# Changing a nanobody against a cupin domain

The starting design is a 115-residue nanobody, modelled against the strands and loops of a cupin domain-containing protein from Gemmatimonadota.

Starting nanobody: EVQLVESGGGLVQTGDSLRLSCAASGSTSDILATAWFRQAPGKQRELVARVMYDGTIYYADFAKVRFTISRDTAKQTVYLQMSSLRPEDTAVYYCAVFIGFGFYWGQGTQVTVSS

Target: MKVMDVSAAAAAAVSANPTRPATAVVHDTPAVRLVVFRIEPGQQVAPHTNPGTVLLTVLSGRGTISGDGETHEVGEGSLVAYSRGELHAMRAGAEPFCLLATIIHPA

Modelled complex:
């Protein structure tokens, strides 16, 4: 049993450079990978894909999340479920936008 | 502002091929993905194929074998080559581009496949 404060993990996360969102892997097994994101105003996660199933849970703040043919403004408590291979893109609004990404690997 | 013009649709017979074109003009430098969608009568619009700015391509399962998406960046044009067409492929085909966290849509081009 592992208990983690994902909001604290997002707050402590570091970025590869100052223009990119901060990230941290908080759980990583052959079946599932959990990653927290902290996206500051003016930062974004550019369009990309994943062969697995991706769920995004909004931990705090508000932002924009896009998939294929759809774009939504979302906030704390929102859950976004992507289809496999679907386009993923995320952008912060006016305040830090913190997400938990649950990535279920393909079988 | 970006503008999209689809062309190449029409009435064809089962087994024929068609090439659809999506020409983009205006503020095209920020296009991060281009996709083809289709909507058959009485059905929801569905993704056919997508090409990402880095060249990565995705196909819906029904399209993987018979359809090919390609991009000519010099012409700002994305193509959908459709082969071995079937009556089930009858739909309005829409081009869409991803810019500024939104999708911008063309007017669509009708493809009708008779038996």
């Amino acid at each position: 049993m592992k208990v983690m404060d994902v909001s604290a993990a997002a707050a402590a996360a570091v970025s590869a450079n100052p223009t990119r969102p901060a990230t941290a892997v908080v759980h990583d097994t052959p079946a599932v990978r959990l990653v927290v994101f902290r996206i500051e105003p003016g930062q974004q996660v550019a369009p990309h894909t994943n062969p697995g199933t991706v769920l995004l849970t909004v931990l705090s703040g508000r932002g924009t999340i896009s998939g294929d043919g759809e774009t939504h403004e979302v906030g704390e408590g929102s859950l976004v479920a992507y289809s496999r291979g679907e386009l993923h893109a995320m952008r912060a609004g006016a305040e830090p936008f913190c997400l938990l990404a649950t990535i279920i690997h393909p079988a | 502002e970006v503008q999209l013009v689809e062309s190449g649709g029409g009435l064809v017979q089962t087994g024929d091929s068609l090439r659809l074109s999506c020409a983009a003009s205006g503020s095209t430098s920020d296009i991060l993905a281009t996709a083809w969608f289709r909507q058959a009568p009485g059905k929801q619009r569905e993704l056919v194929a997508r090409v990402m700015y880095d060249g990565t391509i995705y196909y819906a399962d029904f399209a993987k074998v018979r359809f090919t998406i390609s991009r000519d960046t010099a012409k700002q044009t994305v193509y959908l080559q459709m082969s071995s067409l079937r009556p089930e492929d009858t739909a309005v085909y829409y081009c869409a581009v991803f810019i500024g966290f939104g999708f911008y849509w063309g007017q669509g081009t009708q493809v009708t496949v008779s038996s």

Numbering runs sequentially along each chain and follows no antibody scheme. All structures and binding effects here come from computation, not measurement.

The nanobody's CDR3 lays Phe98 against target Pro47, Ser66, Leu87 and Ala89, Phe101 across neighboring strands, and Phe103 along the target's Gly67–Asp68–Gly69 turn. Framework residues Phe37, Leu47 and Trp105 also meet that turn. In CDR2, Arg50 forms a salt bridge with target Asp68, while Met52 joins CDR1's Leu32 at target Pro47.

Every change is to the nanobody, and each variant is built on and compared with the incumbent, the best design so far.

## p.Phe103Asn

What is the predicted binding outcome of p.Phe103Asn? A large reduction, so the incumbent stays. Phe103 covers the target's Gly67–Gly69 turn, whereas the asparagine variant cannot be placed reliably. Glycines leave backbone exposed, and a small amide probably covers it less well than a flat ring.

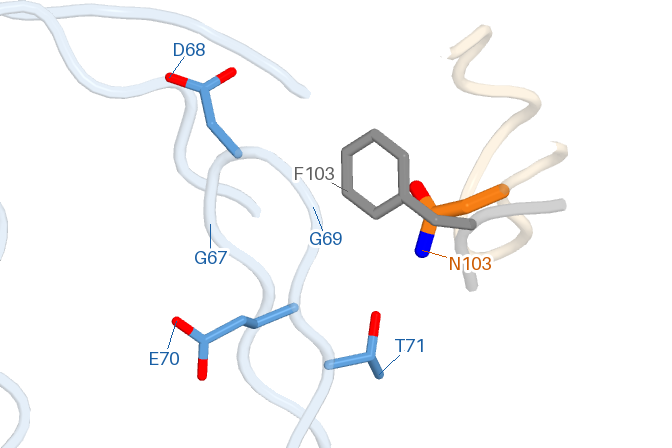
The p.Phe103Asn change beside target Gly67–Thr71, with the old side chain gray, the new one orange and target residues blue. These views use one predicted model apiece and draw its polar contacts as dashes; the discussion ignores those that don't recur across predictions.

## p.Tyr58Phe and p.Gly100Ser

True or false: together, p.Tyr58Phe and p.Gly100Ser would be expected to favor binding. True, and both carry forward. Position 58 in CDR2 sheds its hydroxyl but still rests on target Gly85. Gly100 grazes target Arg91, while serine finds no lasting contact. Phe101 also loses its contact with target Gln44 and its backbone hydrogen bond to target Thr71. The contacts do not explain the gain, and neither change can be credited alone.

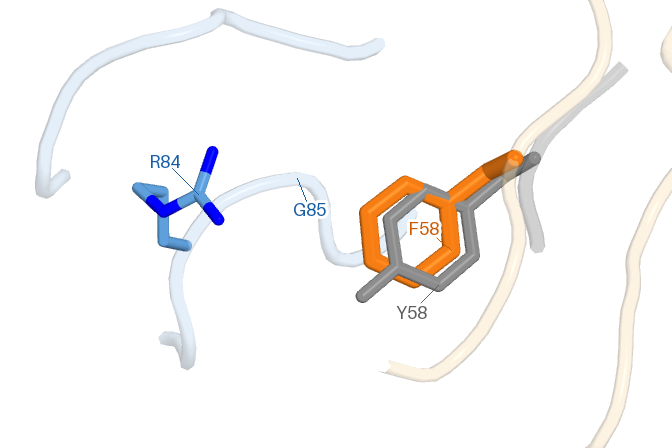
The p.Tyr58Phe change near target Arg84 and Gly85.

## p.Phe58Val and p.Phe101Tyr

What do p.Phe58Val and p.Phe101Tyr do to the modelled strength of the complex? They weaken it greatly, and neither is kept. Valine removes the ring beside target Gly85, and tyrosine adds a hydroxyl to the ring lying on target Thr64, Ala89, Met90 and Arg91. No dependable binding geometry emerges, and either change could be responsible.

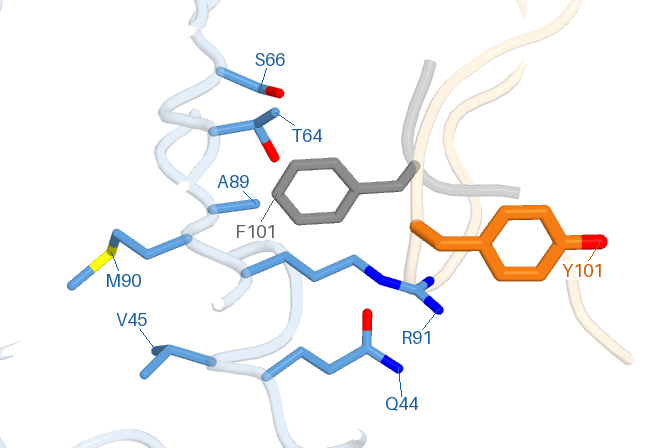
The p.Phe101Tyr change among target Gln44, Thr64 and Ala89–Arg91.

## p.Phe101Trp

What is the predicted binding outcome of p.Phe101Trp? No meaningful shift, so Phe101 stays. Tryptophan reaches target Gln44 and hydrogen-bonds to the backbone of target Met90, while its own backbone bonds to target Thr71. Phe103 also gains contact with target Gly67 and Glu70. However, position 101 leaves target Thr64 and Phe98 leaves target Leu87, so gains and losses may cancel.

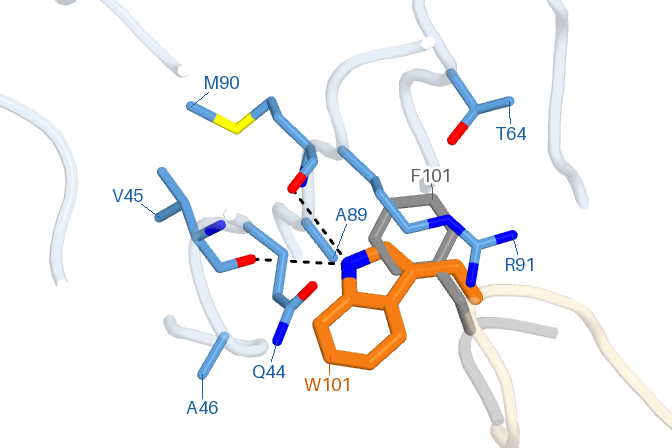
The p.Phe101Trp change near target Gln44, Thr64 and Ala89–Arg91.

## p.Arg50Ile

True or false: p.Arg50Ile would be expected to favor binding. False; it would strongly disfavor it, and Arg50 stays. Arginine pairs with target Asp68, leans on target Leu87 and hydrogen-bonds to the backbone of target Gly85. Isoleucine can supply neither polar interaction, which plausibly contributes to the variant's uncertain placement.

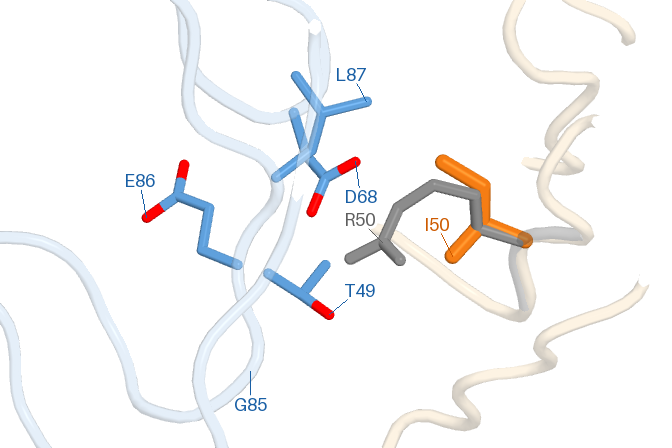
The p.Arg50Ile change, laid onto the earlier design's pose, near target Asp68, Gly85 and Leu87.

## p.Leu32Glu

What does p.Leu32Glu do to the modelled strength of the complex? It strengthens it, and this variant becomes the incumbent. Glutamate lies against target Pro47 as leucine does, with no new salt bridge. Elsewhere, Phe101 regains target Gln44 and its backbone bond to target Thr71, and Phe103 gains target Gly67. The benefit may therefore be indirect, through better seating of CDR3.

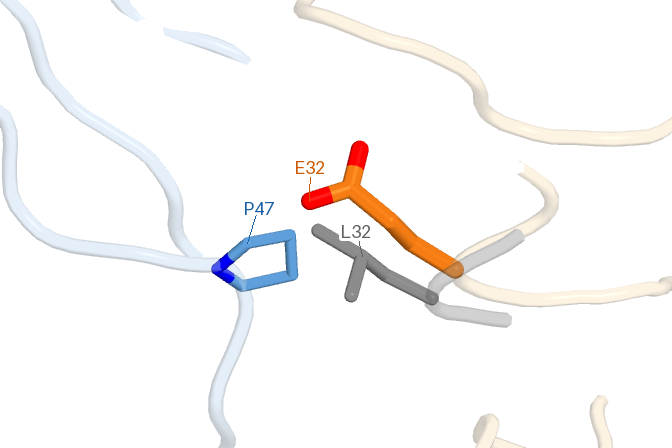
The p.Leu32Glu change beside target Pro47.

## p.Phe101Trp with Glu32 present

What is the predicted binding outcome of p.Phe101Trp in this background? A large reduction, so Phe101 remains. Tryptophan adds a hydrogen bond to target Gln44 but again gives up target Thr64, and Phe98 again loses target Leu87. The incumbent already has the Gln44 contact and Thr71 bond, so the larger ring may have less to offer, though this does not fully explain so steep a drop.

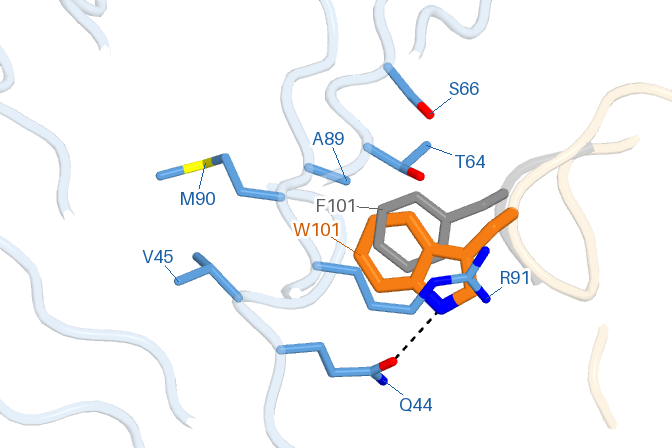
The p.Phe101Trp change beside target Gln44, Thr64, Ser66 and Ala89–Arg91.

## p.Phe98Leu

True or false: p.Phe98Leu would be expected to favor binding. False; it would sharply disfavor it, and the incumbent stands. Leucine keeps target Pro47 and Leu87 but loses Ser66 and Ala89, and Phe103's new contact with target Glu70 does not compensate. The phenyl ring seems necessary to span this largely nonpolar patch.

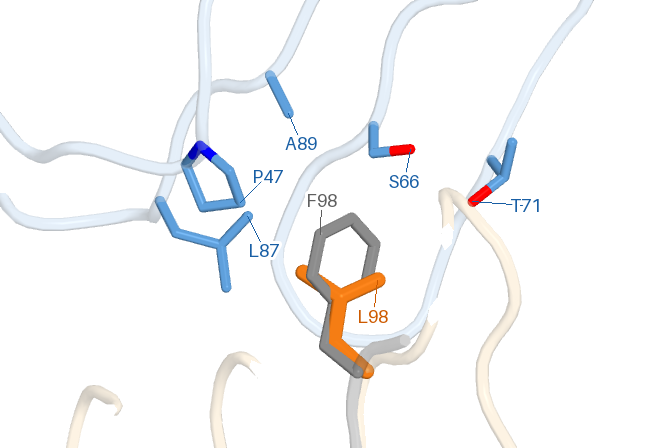
The p.Phe98Leu change among target Pro47, Ser66, Leu87 and Ala89.

## p.Phe103Ile

What does p.Phe103Ile do to the modelled strength of the complex? It weakens it severely, so Phe103 stays. The ring's fit over target Gly67–Gly69 gives way to an unreliable pose. Since polar asparagine and nonpolar isoleucine both fare badly, the turn appears to need a broad, flat side chain rather than hydrophobicity alone.

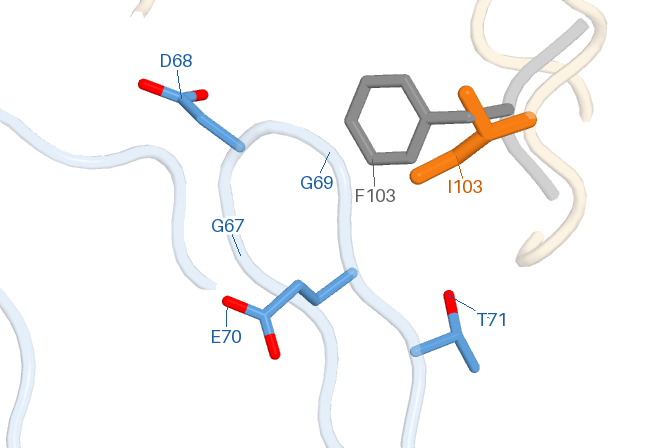
The p.Phe103Ile change beside target Gly67–Thr71.

## p.Phe103Trp

What is the predicted binding outcome of p.Phe103Trp? An improvement, and Trp103 carries forward. Tryptophan keeps target Asp68 and Gly69, extends to Glu70 and hydrogen-bonds to the backbone of Gly67. Indole offers a wider face and an NH donor, both of which plausibly suit exposed backbone.

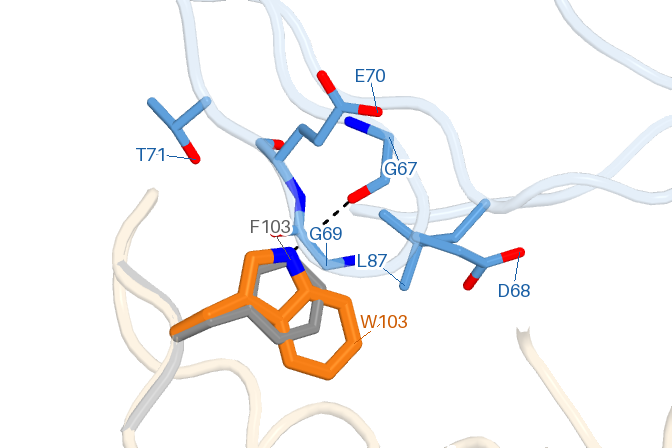
The p.Phe103Trp change near target Gly67–Thr71 and Leu87.

## p.Trp103Tyr

True or false: p.Trp103Tyr would be expected to favor binding. False; it would disfavor it, and Trp103 stays. Tyrosine touches the same target residues, keeps a bond to the Gly67 backbone and adds another to that of Gly69. Indole's larger surface may matter more than the extra hydrogen bond.

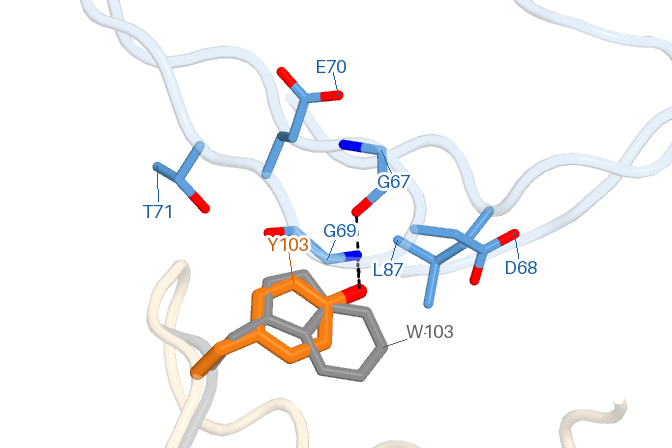
The p.Trp103Tyr change near target Gly67–Thr71 and Leu87.

## p.Arg50Leu

What does p.Arg50Leu do to the modelled strength of the complex? It weakens it, so Arg50 remains. Leucine retains target Leu87 but loses Asp68 entirely, along with the bond to Gly85. Nonpolar contact apparently cannot replace arginine's polar links.

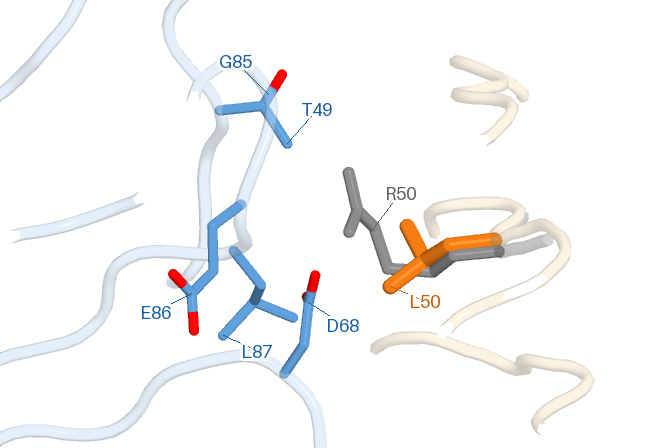
The p.Arg50Leu change near target Asp68, Gly85 and Leu87.

## p.Arg50His

What is the predicted binding outcome of p.Arg50His? A large reduction, leaving the incumbent in place. Histidine hydrogen-bonds to target Asp68 and the Gly85 backbone, and Met52 gains target Thr49, but the salt bridge and this position's Leu87 contact disappear. Shorter and mostly uncharged, histidine probably lacks arginine's useful combination of reach and charge.

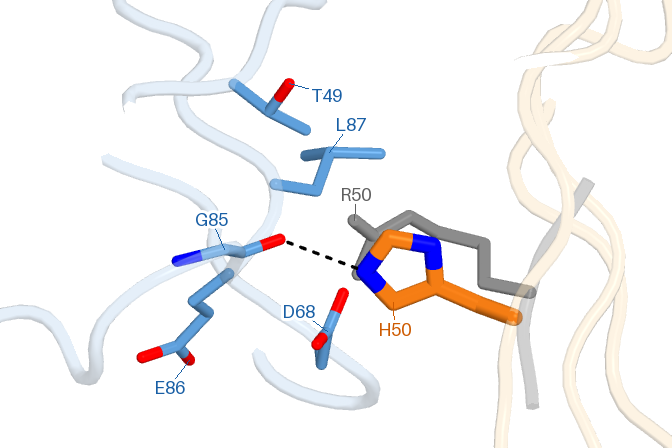
The p.Arg50His change near target Thr49, Asp68, Gly85 and Leu87.

## p.Tyr53Lys

True or false: p.Tyr53Lys would be expected to favor binding. False; binding would be essentially unaffected, and Tyr53 stays. This CDR2 tyrosine only brushes target Pro47, and lysine holds no consistent contact, so there is probably little to lose.

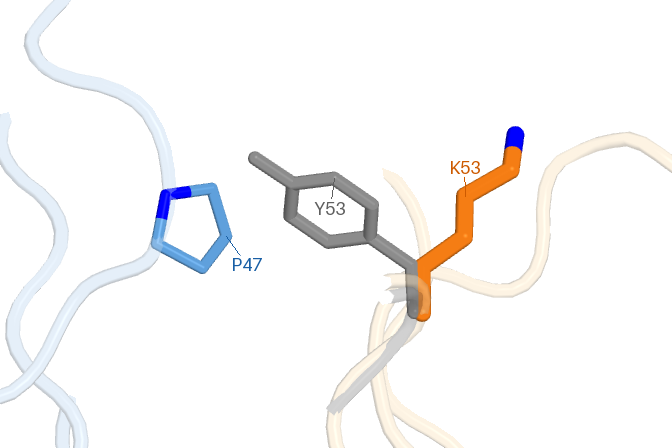
The p.Tyr53Lys change near target Pro47.

## p.Phe101Leu

What does p.Phe101Leu do to the modelled strength of the complex? It weakens it, and Phe101 is retained. Leucine keeps target Thr64 and Ala89–Arg91, and its backbone bonds to target Ser66 as well as Thr71, but it no longer reaches Gln44. The smaller side chain likely covers these strands less fully.

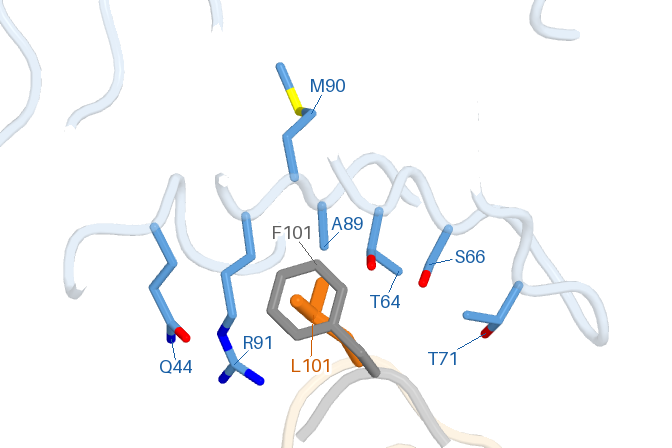
The p.Phe101Leu change among target Gln44, Thr64, Ser66, Thr71 and Ala89–Arg91.

## p.Ser100His

What is the predicted binding outcome of p.Ser100His? No meaningful shift, so Ser100 stays. Both side chains merely skim target Arg91, suggesting that this position lies at the margin of the interface.

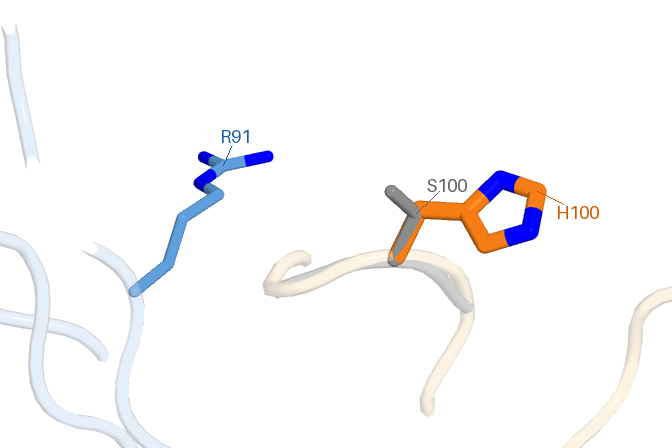
The p.Ser100His change near target Arg91.

## The best design and what the target wants

The best design carries p.Leu32Glu, p.Tyr58Phe, p.Gly100Ser and p.Phe103Trp. It is predicted to bind far better than the start, with a confidently modelled interface.

Final nanobody: EVQLVESGGGLVQTGDSLRLSCAASGSTSDIEATAWFRQAPGKQRELVARVMYDGTIFYADFAKVRFTISRDTAKQTVYLQMSSLRPEDTAVYYCAVFISFGWYWGQGTQVTVSS

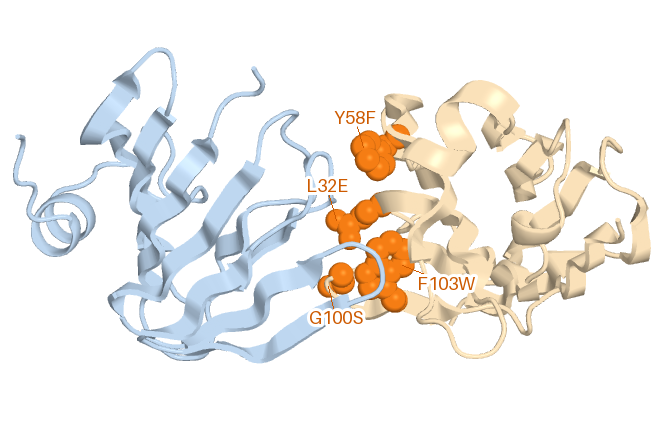
The whole final complex, with the target pale blue, the nanobody pale orange and side chains that differ from the start as orange spheres.

The predictions favor an interface carried by three CDR3 aromatics and one arginine. Phe98 spans the patch from target Pro47 to Ala89, Phe101 reaches across target Gln44, Thr64 and Ala89–Arg91, and Trp103 covers the target's glycine-rich turn while bonding to its backbone. Arg50 supplies a long, positive side chain for target Asp68 and Gly85.

Around this core, the predictions favor Glu32, perhaps indirectly, and Phe58 with Ser100 as a pair, while nanobody positions 53 and 100 tolerate the single changes tried. They argue against replacing Arg50, putting non-aromatic side chains at 98, 101 or 103, or enlarging Phe101 once Glu32 is present. Added hydrogen bonds do not reliably make up for lost shape or charge.